Target, the transcriptional regulatory protein DegU: MVTAMKILIVDDHPVFRDGISALLTQDSLDAVVLQAGSGAEALMLVNEHADLDVVLLDLMLPGAGGLQVITEVAELRPELPVIMLSSSEDPHDARDAFAHGALGYVPKSSSRYALLSAIKLVLNGELYVPTLVLDAGIDAPATVLAPASAAQEEGIAVLTQRQIEVLRLIGDGCPNKKIATGLGLSEKTVKAHITAIFKALKVANRTQAAAAGRKAGLI

Starting minibinder, 86 residues: SPRSAITLAFVFDPDIDEDDIDYYIEYLESGFDEFFADVPGATAEISVETDENGNKILRFRVEKPGPLTITEAMDFLLYAFHGRNQ

Computed backbone of the complex, before any changes:
């Protein structure tokens, strides 16, 4: 009977690995913990231990980095979940980790309960998404502090800078593909902005949006 | 055609203000309506539970016809909450 969870911690800081290992073995998780100080050592342990349940992986490993290790683990063991444990609180870094196949991203500043929850949720087949993605980092839009109903009352005050740029290009008659190319966005993202602009300006189409934008002095 | 689903889970400390969770739910719902507006049959389900340690777990489940990638789910979140330059 095997009741103990087997976890690999990958980080180049031994004191941090020891701290996380102590956390995981002392609490109700009842884990057996392996440690690796490098990506190369991590891959060796993944290959040697077919019974690993989860990998906790530092984003900022020396050399090729944590993102490369995700890819290599997936090649060796596609069903082995990887959770990033990172000092970065940039939402873009979290997005990149998920794009490479991570199933969780836990800032190192997080509580110990956040890490334990992440492991449980990921092993249940869910994605653990850090709350820093919800706060949009240091660029949290001041114009989006209120619910959508308040945004409808103020129209102009709730358009983001990007949405004003999209509205100007609508006023210039640019099709969505040209707007996307010009702003470095996908067409899907441009359509989402246009939908939001129409709601904010209380209009139903591009012609009305352009007219409302000119009336309000935005374009 | 096959359907894809992804569940995004967010965990908050026990002392999180319930009004903040309601605020995040409103952003998720509004962002979903805008981001997936052109995908017929896309649905979203939201739940909040309290775990054994008092943490609040917000789950947002997106289901749609055709493929749904983790990258697309992250792009949706950045659209819904960041609003610009994403």
């Amino acid at each position: 009977m095997v009741t103990a969870m087997k976890i690999l911690i990958v980080d180049d800081h031994p004191v941090f690995r020891d701290g996380i290992s102590a956390l995981l073995t002392q609490d109700s998780l009842d884990a057996v913990v392996l440690q690796a100080g490098s990506g190369a050592e991590a891959l060796m342990l993944v290959n040697e231990h077919a019974d690993l349940d989860v990998v906790l992986l530092d984003l900022m490993l020396p050399g090729a980095g944590g993102l490369q290790v995700i890819t290599e683990v997936a090649e060796l063991r596609p069903e082995l979940p990887v959770i990033m444990l990172s000092s970065s609180e940039d939402p873009h870094d979290a997005r990149d980790a998920f794009a490479h196949g991570a199933l969780g991203y836990v800032p190192k500043s997080s509580s110990r309960y956040a890490l334990l929850s992440a492991i449980k949720l990921v092993l249940n087949g869910e994605l653990y998404v850090p709350t820093l993605v919800l706060d949009a980092g240091i660029d949290a839009p001041a114009t989006v502090l209120a619910p959508a109903s308040a945004a409808q009352e103020e129209g102009i005050a709730v358009l983001t800078q990007r949405q004003i740029e999209v509205l100007r290009l609508i006023g210039d008659g640019c099709p969505n593909k040209k707007i996307a190319t010009g702003l470095g966005l996908s067409e899907k993202t441009v359509k989402a902005h246009i939908t939001a602009i129409f709601k904010a300006l209380k209009v139903a189409n591009r012609t009305q949006a352009a007219a409302a934008g000119r009336k309000a002095g935005l374009i | 055609s096959p359907r894809s689903a992804i569940t995004l889970a967010f965990v908050f400390d026990p002392d999180i203000d319930e009004d903040d969770i309601d605020y995040y739910i409103e952003y998720l719902e509004s962002g979903f309506d805008e981001f997936f507006a052109d995908v017929p049959g896309a649905t979203a389900e939201i739940s909040v539970e309290t775990d054994e340690n008092g943490n609040k777990i917000l789950r947002f489940r997106v289901e749609k016809p055709g493929p749904l990638t983790i990258t697309e789910a992250m792009d949706f979140l950045l659209y819904a909450f960041h609003g610009r330059n994403q």

The binder's first strand pairs with the backbone of target Leu127 and Val129. Its second helix covers target Arg95, Phe98 and Val133, while its first helix reaches Leu134, Asp135 and the region from Lys188 to Ala196. All residues named here with numbers above 86 belong to the target, and the rest to the binder. Structures and binding outcomes alike are computed, not measured. Each design is compared with the template, the best design up to that point.

In this model, V11H+Y24V+Y27V appears to leave the binder worse at binding the target. His11 gains a hydrogen bond to target Ser117, while Val24 stays against Leu134 but loses the tyrosine's hydrogen bond to Asp135. Position 27 has no lasting contact either way. The shorter side chain at 24 may contribute, as may a lost salt bridge between binder Asp38 and target Lys188. The starting design remains the template.

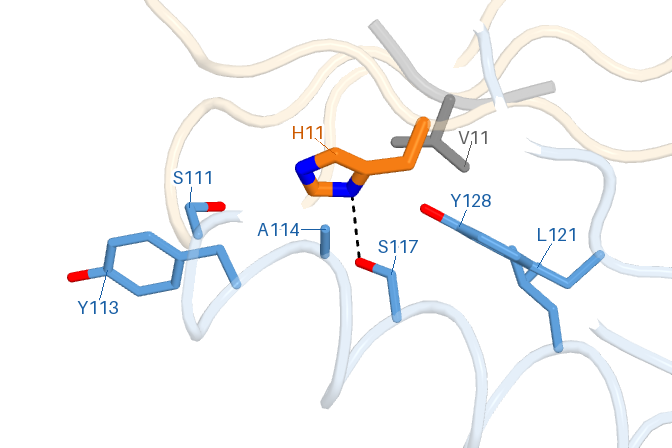
V11H beside target Tyr113, Ala114, Ser117 and Tyr128, with the old side chain gray, the new one orange and target residues blue. Only one of the repeated predictions is pictured each time, with dashes for its possible hydrogen bonds; only those that persist from model to model count as bonds in the text.

The predicted effect of R59K+R84N on binding, judged against the template, is a reduction. Lys59, on the third strand, preserves the salt bridge to target Glu126, while loop position 84 gives up only glancing contacts. The binder shifts, and its Glu34 and Phe35 lose contact with target Ala196 and Lys188 respectively, which may explain the decline.

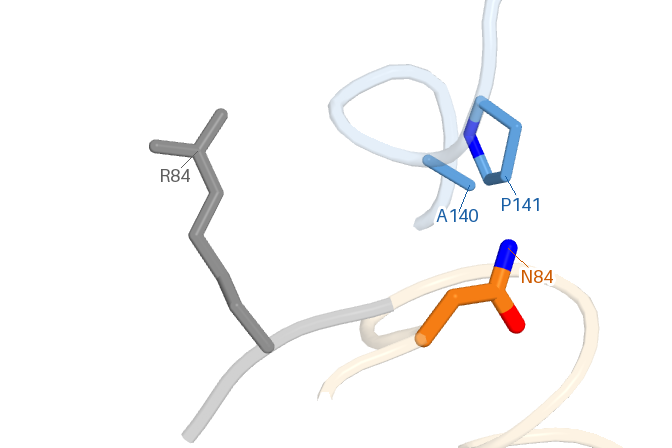
R84N near target Ala140 and Pro141, with the old binder overlaid on the new pose.

With the template as the baseline, D33W+Q86V keeps predicted affinity about level. Neither position 33 in the first helix nor position 86 at the chain's end engages the target steadily, before or after, so the added hydrophobic surface apparently finds no partner. The template is unchanged.

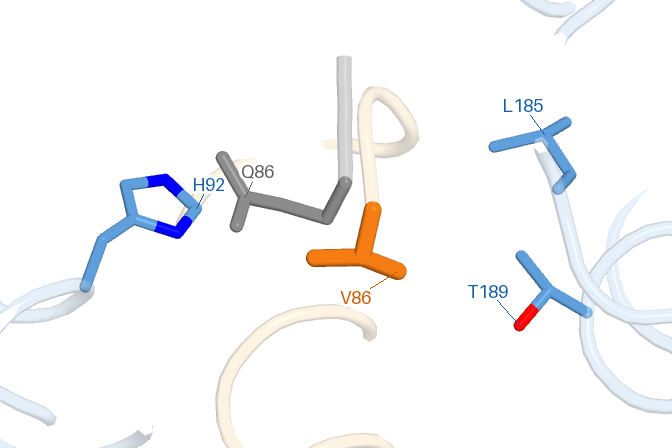
Q86V with target His92, Leu185 and Thr189.

The L8M+D20L change is predicted to help binding, and this design becomes the template. On the first strand, Met8 keeps the leucine's contact with target Val129 but, in this structure, not that with Leu127. Leu20 replaces an unengaged aspartate in the first helix and only grazes target Pro141. These contacts do not explain the gain.

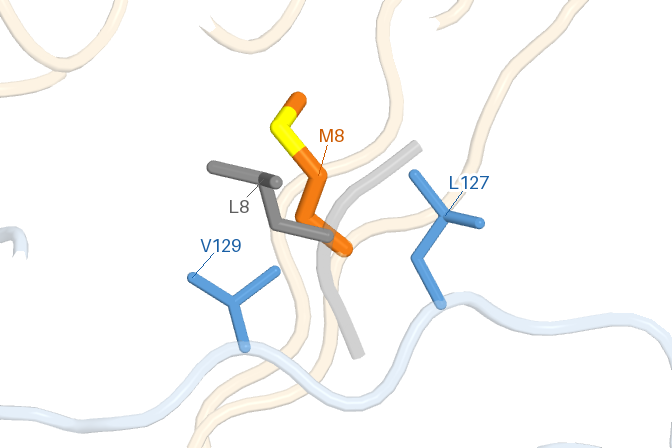
L8M beside target Leu127 and Val129.

Y27R+F60V appears in the model to make the binder better at binding DegU, and both substitutions are carried forward. Neither position holds a steady target contact in either form. The binder does settle differently, bringing its Phe10 against target Thr131 and its Met74 against Val129, so the benefit may be indirect.

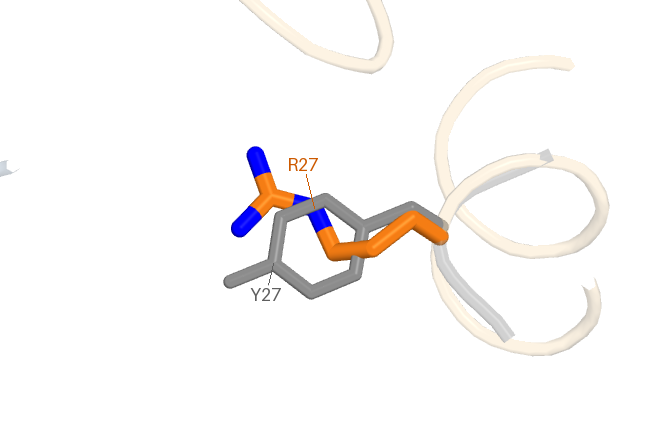
Y27R, with the old binder overlaid on the new pose.

Judged against the template, the computed effect of Y24F+M74I is neutral, and the pair is not adopted. Phe24 still rests on target Leu134 but lacks the hydroxyl that bonds to Asp135. In the second helix, Ile74 keeps target Arg95 and Phe98 while losing Val129. The hydroxyl seems dispensable here, although opposing effects could cancel.

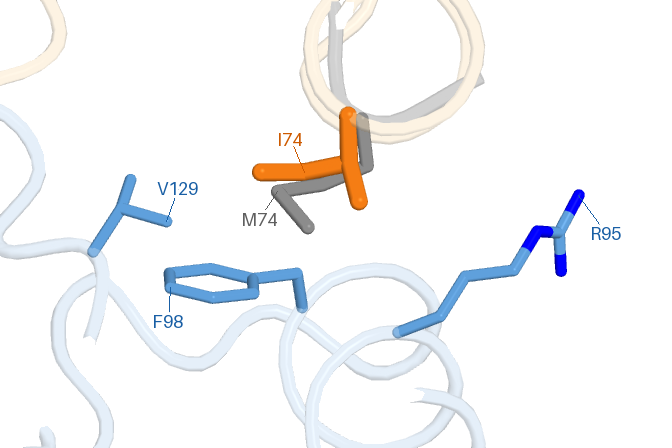
M74I with target Arg95, Phe98 and Val129, the old binder overlaid on the new pose.

Relative to the template, D13V+L20I lowers predicted affinity. Loop residue Asp13 only brushes target Ser111, and valine makes no lasting contact there. Position 20 is unengaged in both structures. The binder moves on the target, but the contacts offer no clear cause for the loss.

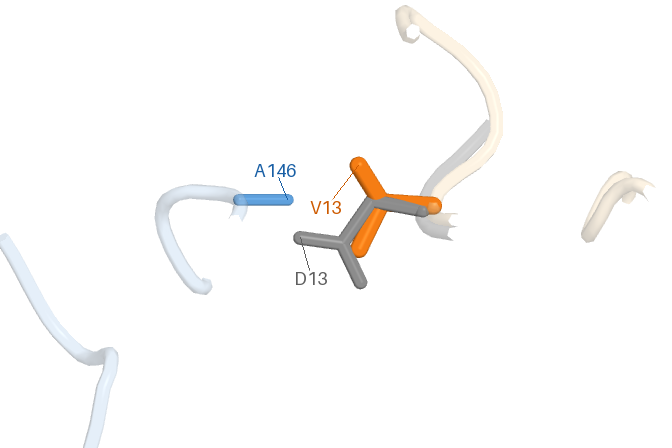
D13V with target Ala146, the old binder overlaid on the new pose.

The T7Y+A9F change hurts modelled binding. Both positions lie on the pairing strand, where Tyr7 loses the threonine's backbone hydrogen bond to target Leu127. Phe9 keeps its backbone pairing and extends onto target Glu126, while binder Arg59 loses its packing there and Ile6 and Met8 come away from Leu127. The rings plausibly crowd a closely fitted strand.

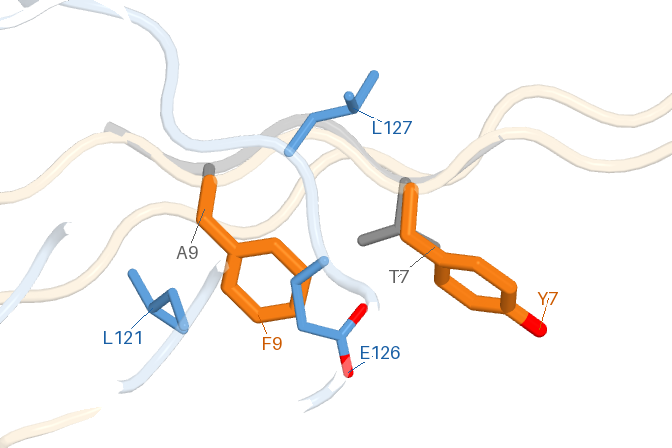
T7Y+A9F with target Leu121, Glu126 and Leu127, the old binder overlaid on the new pose.

In this model, A9R+E52N leaves the binder far worse at binding the target. Arg9 forms a salt bridge with target Glu126, but binder Arg59 loses its own, suggesting that one arginine merely displaces the other. In a binder loop, neutral Asn52 cannot keep the glutamate's salt bridge to target Lys120. Either substitution could account for much of the loss.

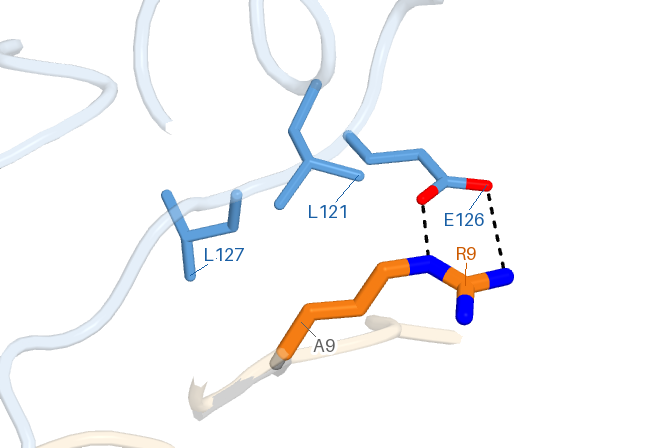
A9R with target Leu121, Glu126 and Leu127, the old binder overlaid on the new pose.

The predicted effect of M8H+I70E on binding is a large reduction. His8 still meets target Leu127 and Val129, but is more polar than methionine. Glu70, in the second helix, stays against Leu127 and loses the isoleucine's contact with Phe98. The likely cost is stripping water from polar groups to place them on a hydrophobic surface.

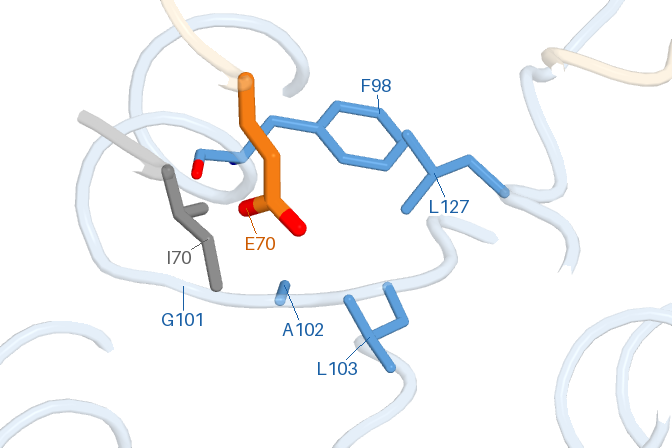
I70E among target Phe98, Ala102, Leu103 and Leu127.

D17E+Q86L keeps computed affinity at the template's level and is not carried forward. Where loop residue Asp17 has no steady partner, the longer glutamate forms a salt bridge with target Arg162, bonds to His193 and touches Leu185. Position 86 stays unengaged, and binder Val11 loses target Ser117. New polar contacts thus need not bring a net gain.

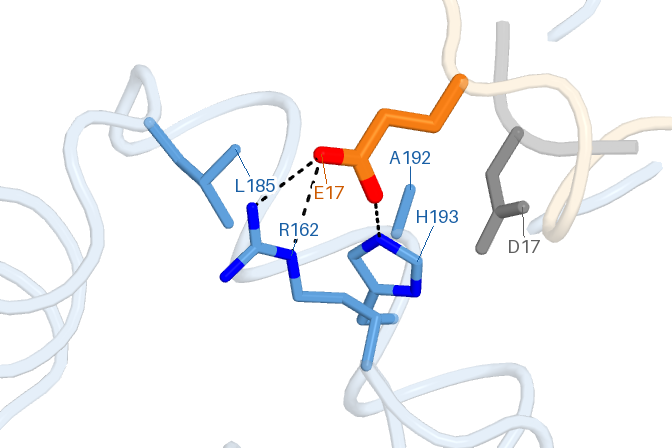
D17E with target Arg162, Leu185, Ala192 and His193.

The V11R+N85D change is neutral for predicted binding, so the template stands. Arg11 retains the valine's contacts with target Ser117 and Tyr128 and adds Tyr113 and Ala114. Loop position 85, previously free, gains a salt bridge to target Lys202. There appears to be room for a long side chain at 11, without evident benefit.

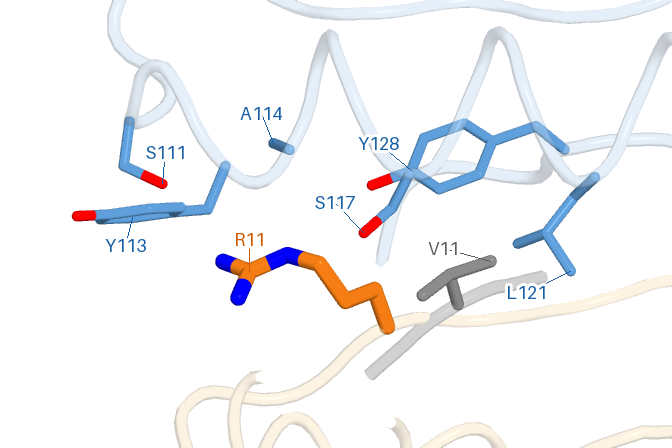
V11R beside target Tyr113, Ala114, Ser117 and Tyr128.

As modelled, F12S+D15N leaves the binder worse at binding DegU. Phe12, on the first strand, lies against target Thr131 and Leu134, whereas serine holds neither, and binder Phe10 also loses Thr131. Loop position 15 has no stable contact in either form, so removal of the aromatic ring is the more likely cause.

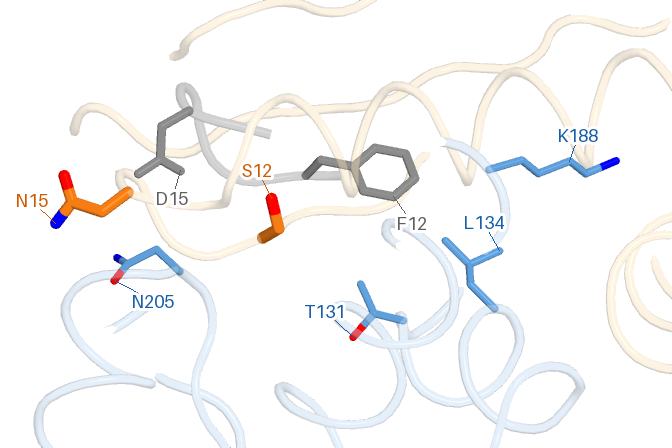
F12S+D15N with target Thr131, Leu134, Lys188 and Asn205.

Against the template, the predicted effect of Y24K+L78F+N85H is an improvement, and this design takes its place. Lys24 keeps contact with target Leu134, bonds to its backbone, and replaces the hydrogen bond to Asp135 with a salt bridge. In the second helix, Phe78 spreads beyond the leucine's contact with Arg95 to Pro91 and His92, and His85 also reaches His92. Charge pairing and broader packing may both contribute, but no substitution is tested alone.

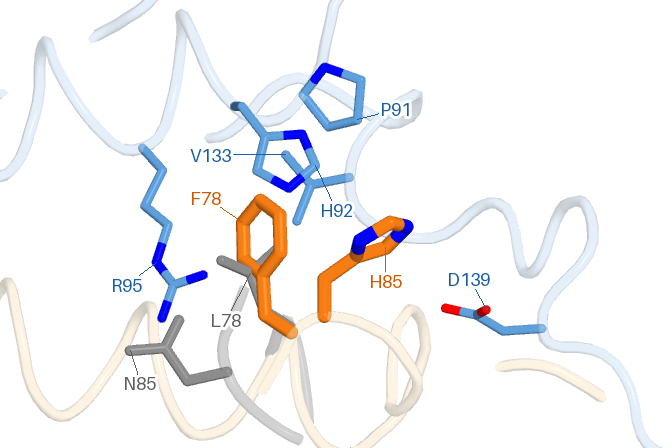
L78F+N85H with target Pro91, His92 and Arg95, the old binder overlaid on the new pose.

With the new template as the baseline, L28I+D75A+F78G lowers expected affinity. Ala75 trades the aspartate's salt bridge to target Arg95 for a contact with Leu145, and Gly78 gives up Pro91, His92 and Arg95. Position 28 remains unengaged. The second helix probably loses some of its grip, and glycine may also destabilize it.

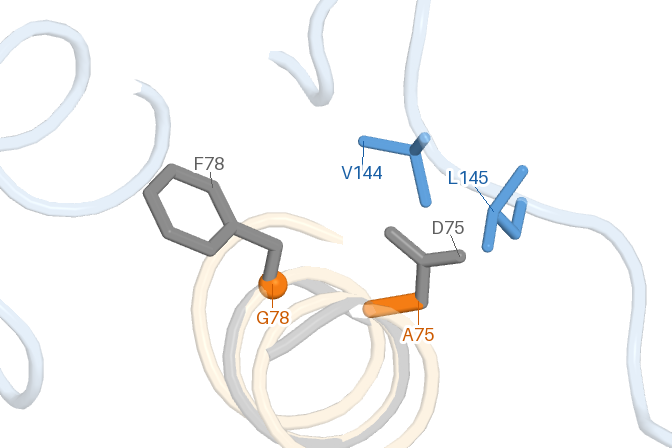
D75A+F78G with target Val144 and Leu145, the old binder overlaid on the new pose.

The N55R+H85R change is neutral for modelled binding and is not retained. Arg55, on the third strand, stays against target Tyr113 and adds a hydrogen bond to Ser111, though binder Asp51 loses its bond to Tyr113. Arg85 leaves target His92 and sits near the similarly charged Arg95. Gains and losses may offset each other.

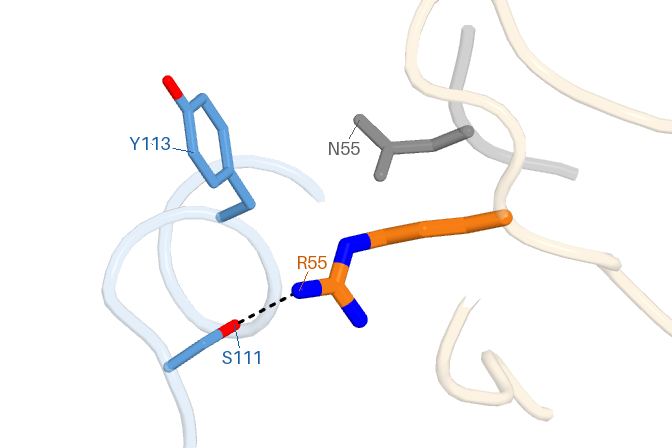
N55R beside target Ser111 and Tyr113.

In this model, T7R+A9I+M74L appears to weaken binding. The strand pairing survives, and Arg7 adds a hydrogen bond to the backbone of target Gly125. However, Ile9 extends onto Glu126 and binder Arg59 loses its packing there, as with phenylalanine or arginine at 9. Crowding is again plausible, although Leu74 also loses the methionine's contact with target Val129.

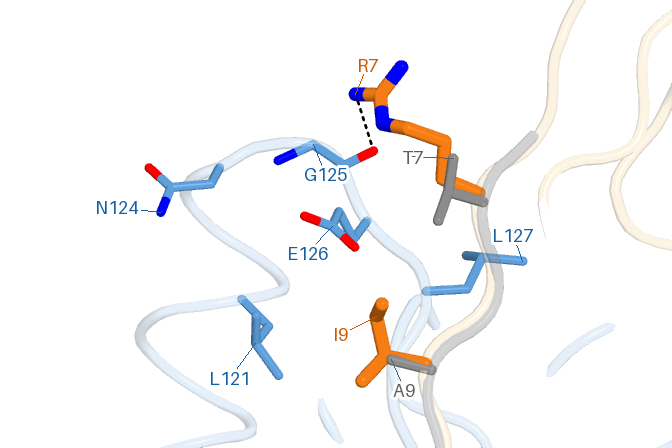
T7R+A9I with target Leu121, Gly125, Glu126 and Leu127, the old binder overlaid on the new pose.

The computed effect of A9S+Y79F on binding is neutral, leaving the template in place. Ser9 keeps the backbone pairing and exchanges the alanine's contact with target Leu121 for a hydrogen bond to Glu126. In the second helix, Phe79 loses the tyrosine's contacts with Ala192 and His193. The result is consistent with a small side chain being tolerated at 9.

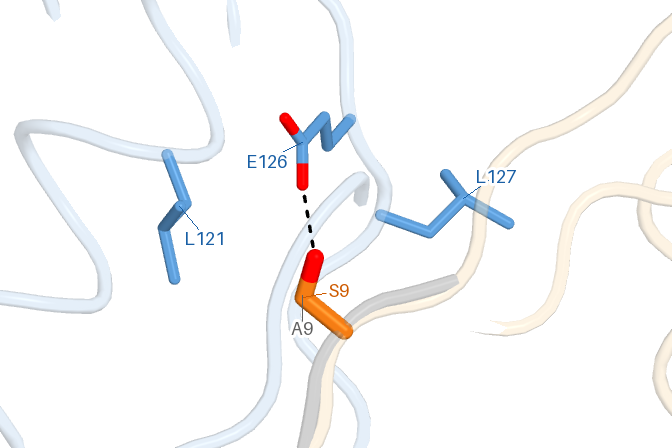
A9S with target Leu121, Glu126 and Leu127, the old binder overlaid on the new pose.

The best design overall carries L8M+D20L+Y24K+Y27R+F60V+L78F+N85H. It is predicted to bind far better than the starting design, and its interface is modelled with confidence.

Final sequence: SPRSAITMAFVFDPDIDEDLIDYKIERLESGFDEFFADVPGATAEISVETDENGNKILRVRVEKPGPLTITEAMDFLFYAFHGRHQ

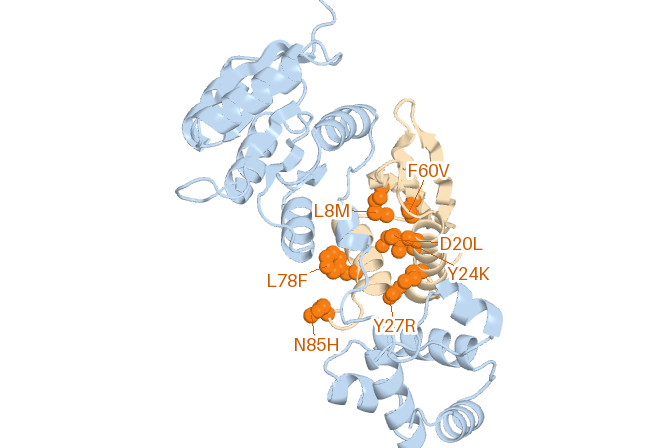
The final complex, with the target pale blue, the binder pale orange and side chains that differ from the start as orange spheres.

The predictions favor a binder whose first strand pairs, through positions 7 and 9, with the backbone of target Leu127 and Val129. Position 9 is best kept small, as alanine or serine, which appears to leave room for binder Arg59 at target Glu126. Around this pairing they favor hydrophobic side chains: Met8, Ile70 and Met74 over target Phe98, Leu127 and Val129, and aromatic rings at 10 and 12 near Thr131. Position 11 seems less restricted in size.

Further out, the preferred combination has lysine at 24 facing target Asp135, aspartate at 75 facing Arg95, and Phe78 and His85 against His92, although the support comes from substitutions made in groups. The predictions disfavor bulk at 9, polar or charged side chains at 8 and 70 together, and designs that remove the rings at 12 or 78. Extra salt bridges from loop positions 17 and 85 come with no predicted gain in binding.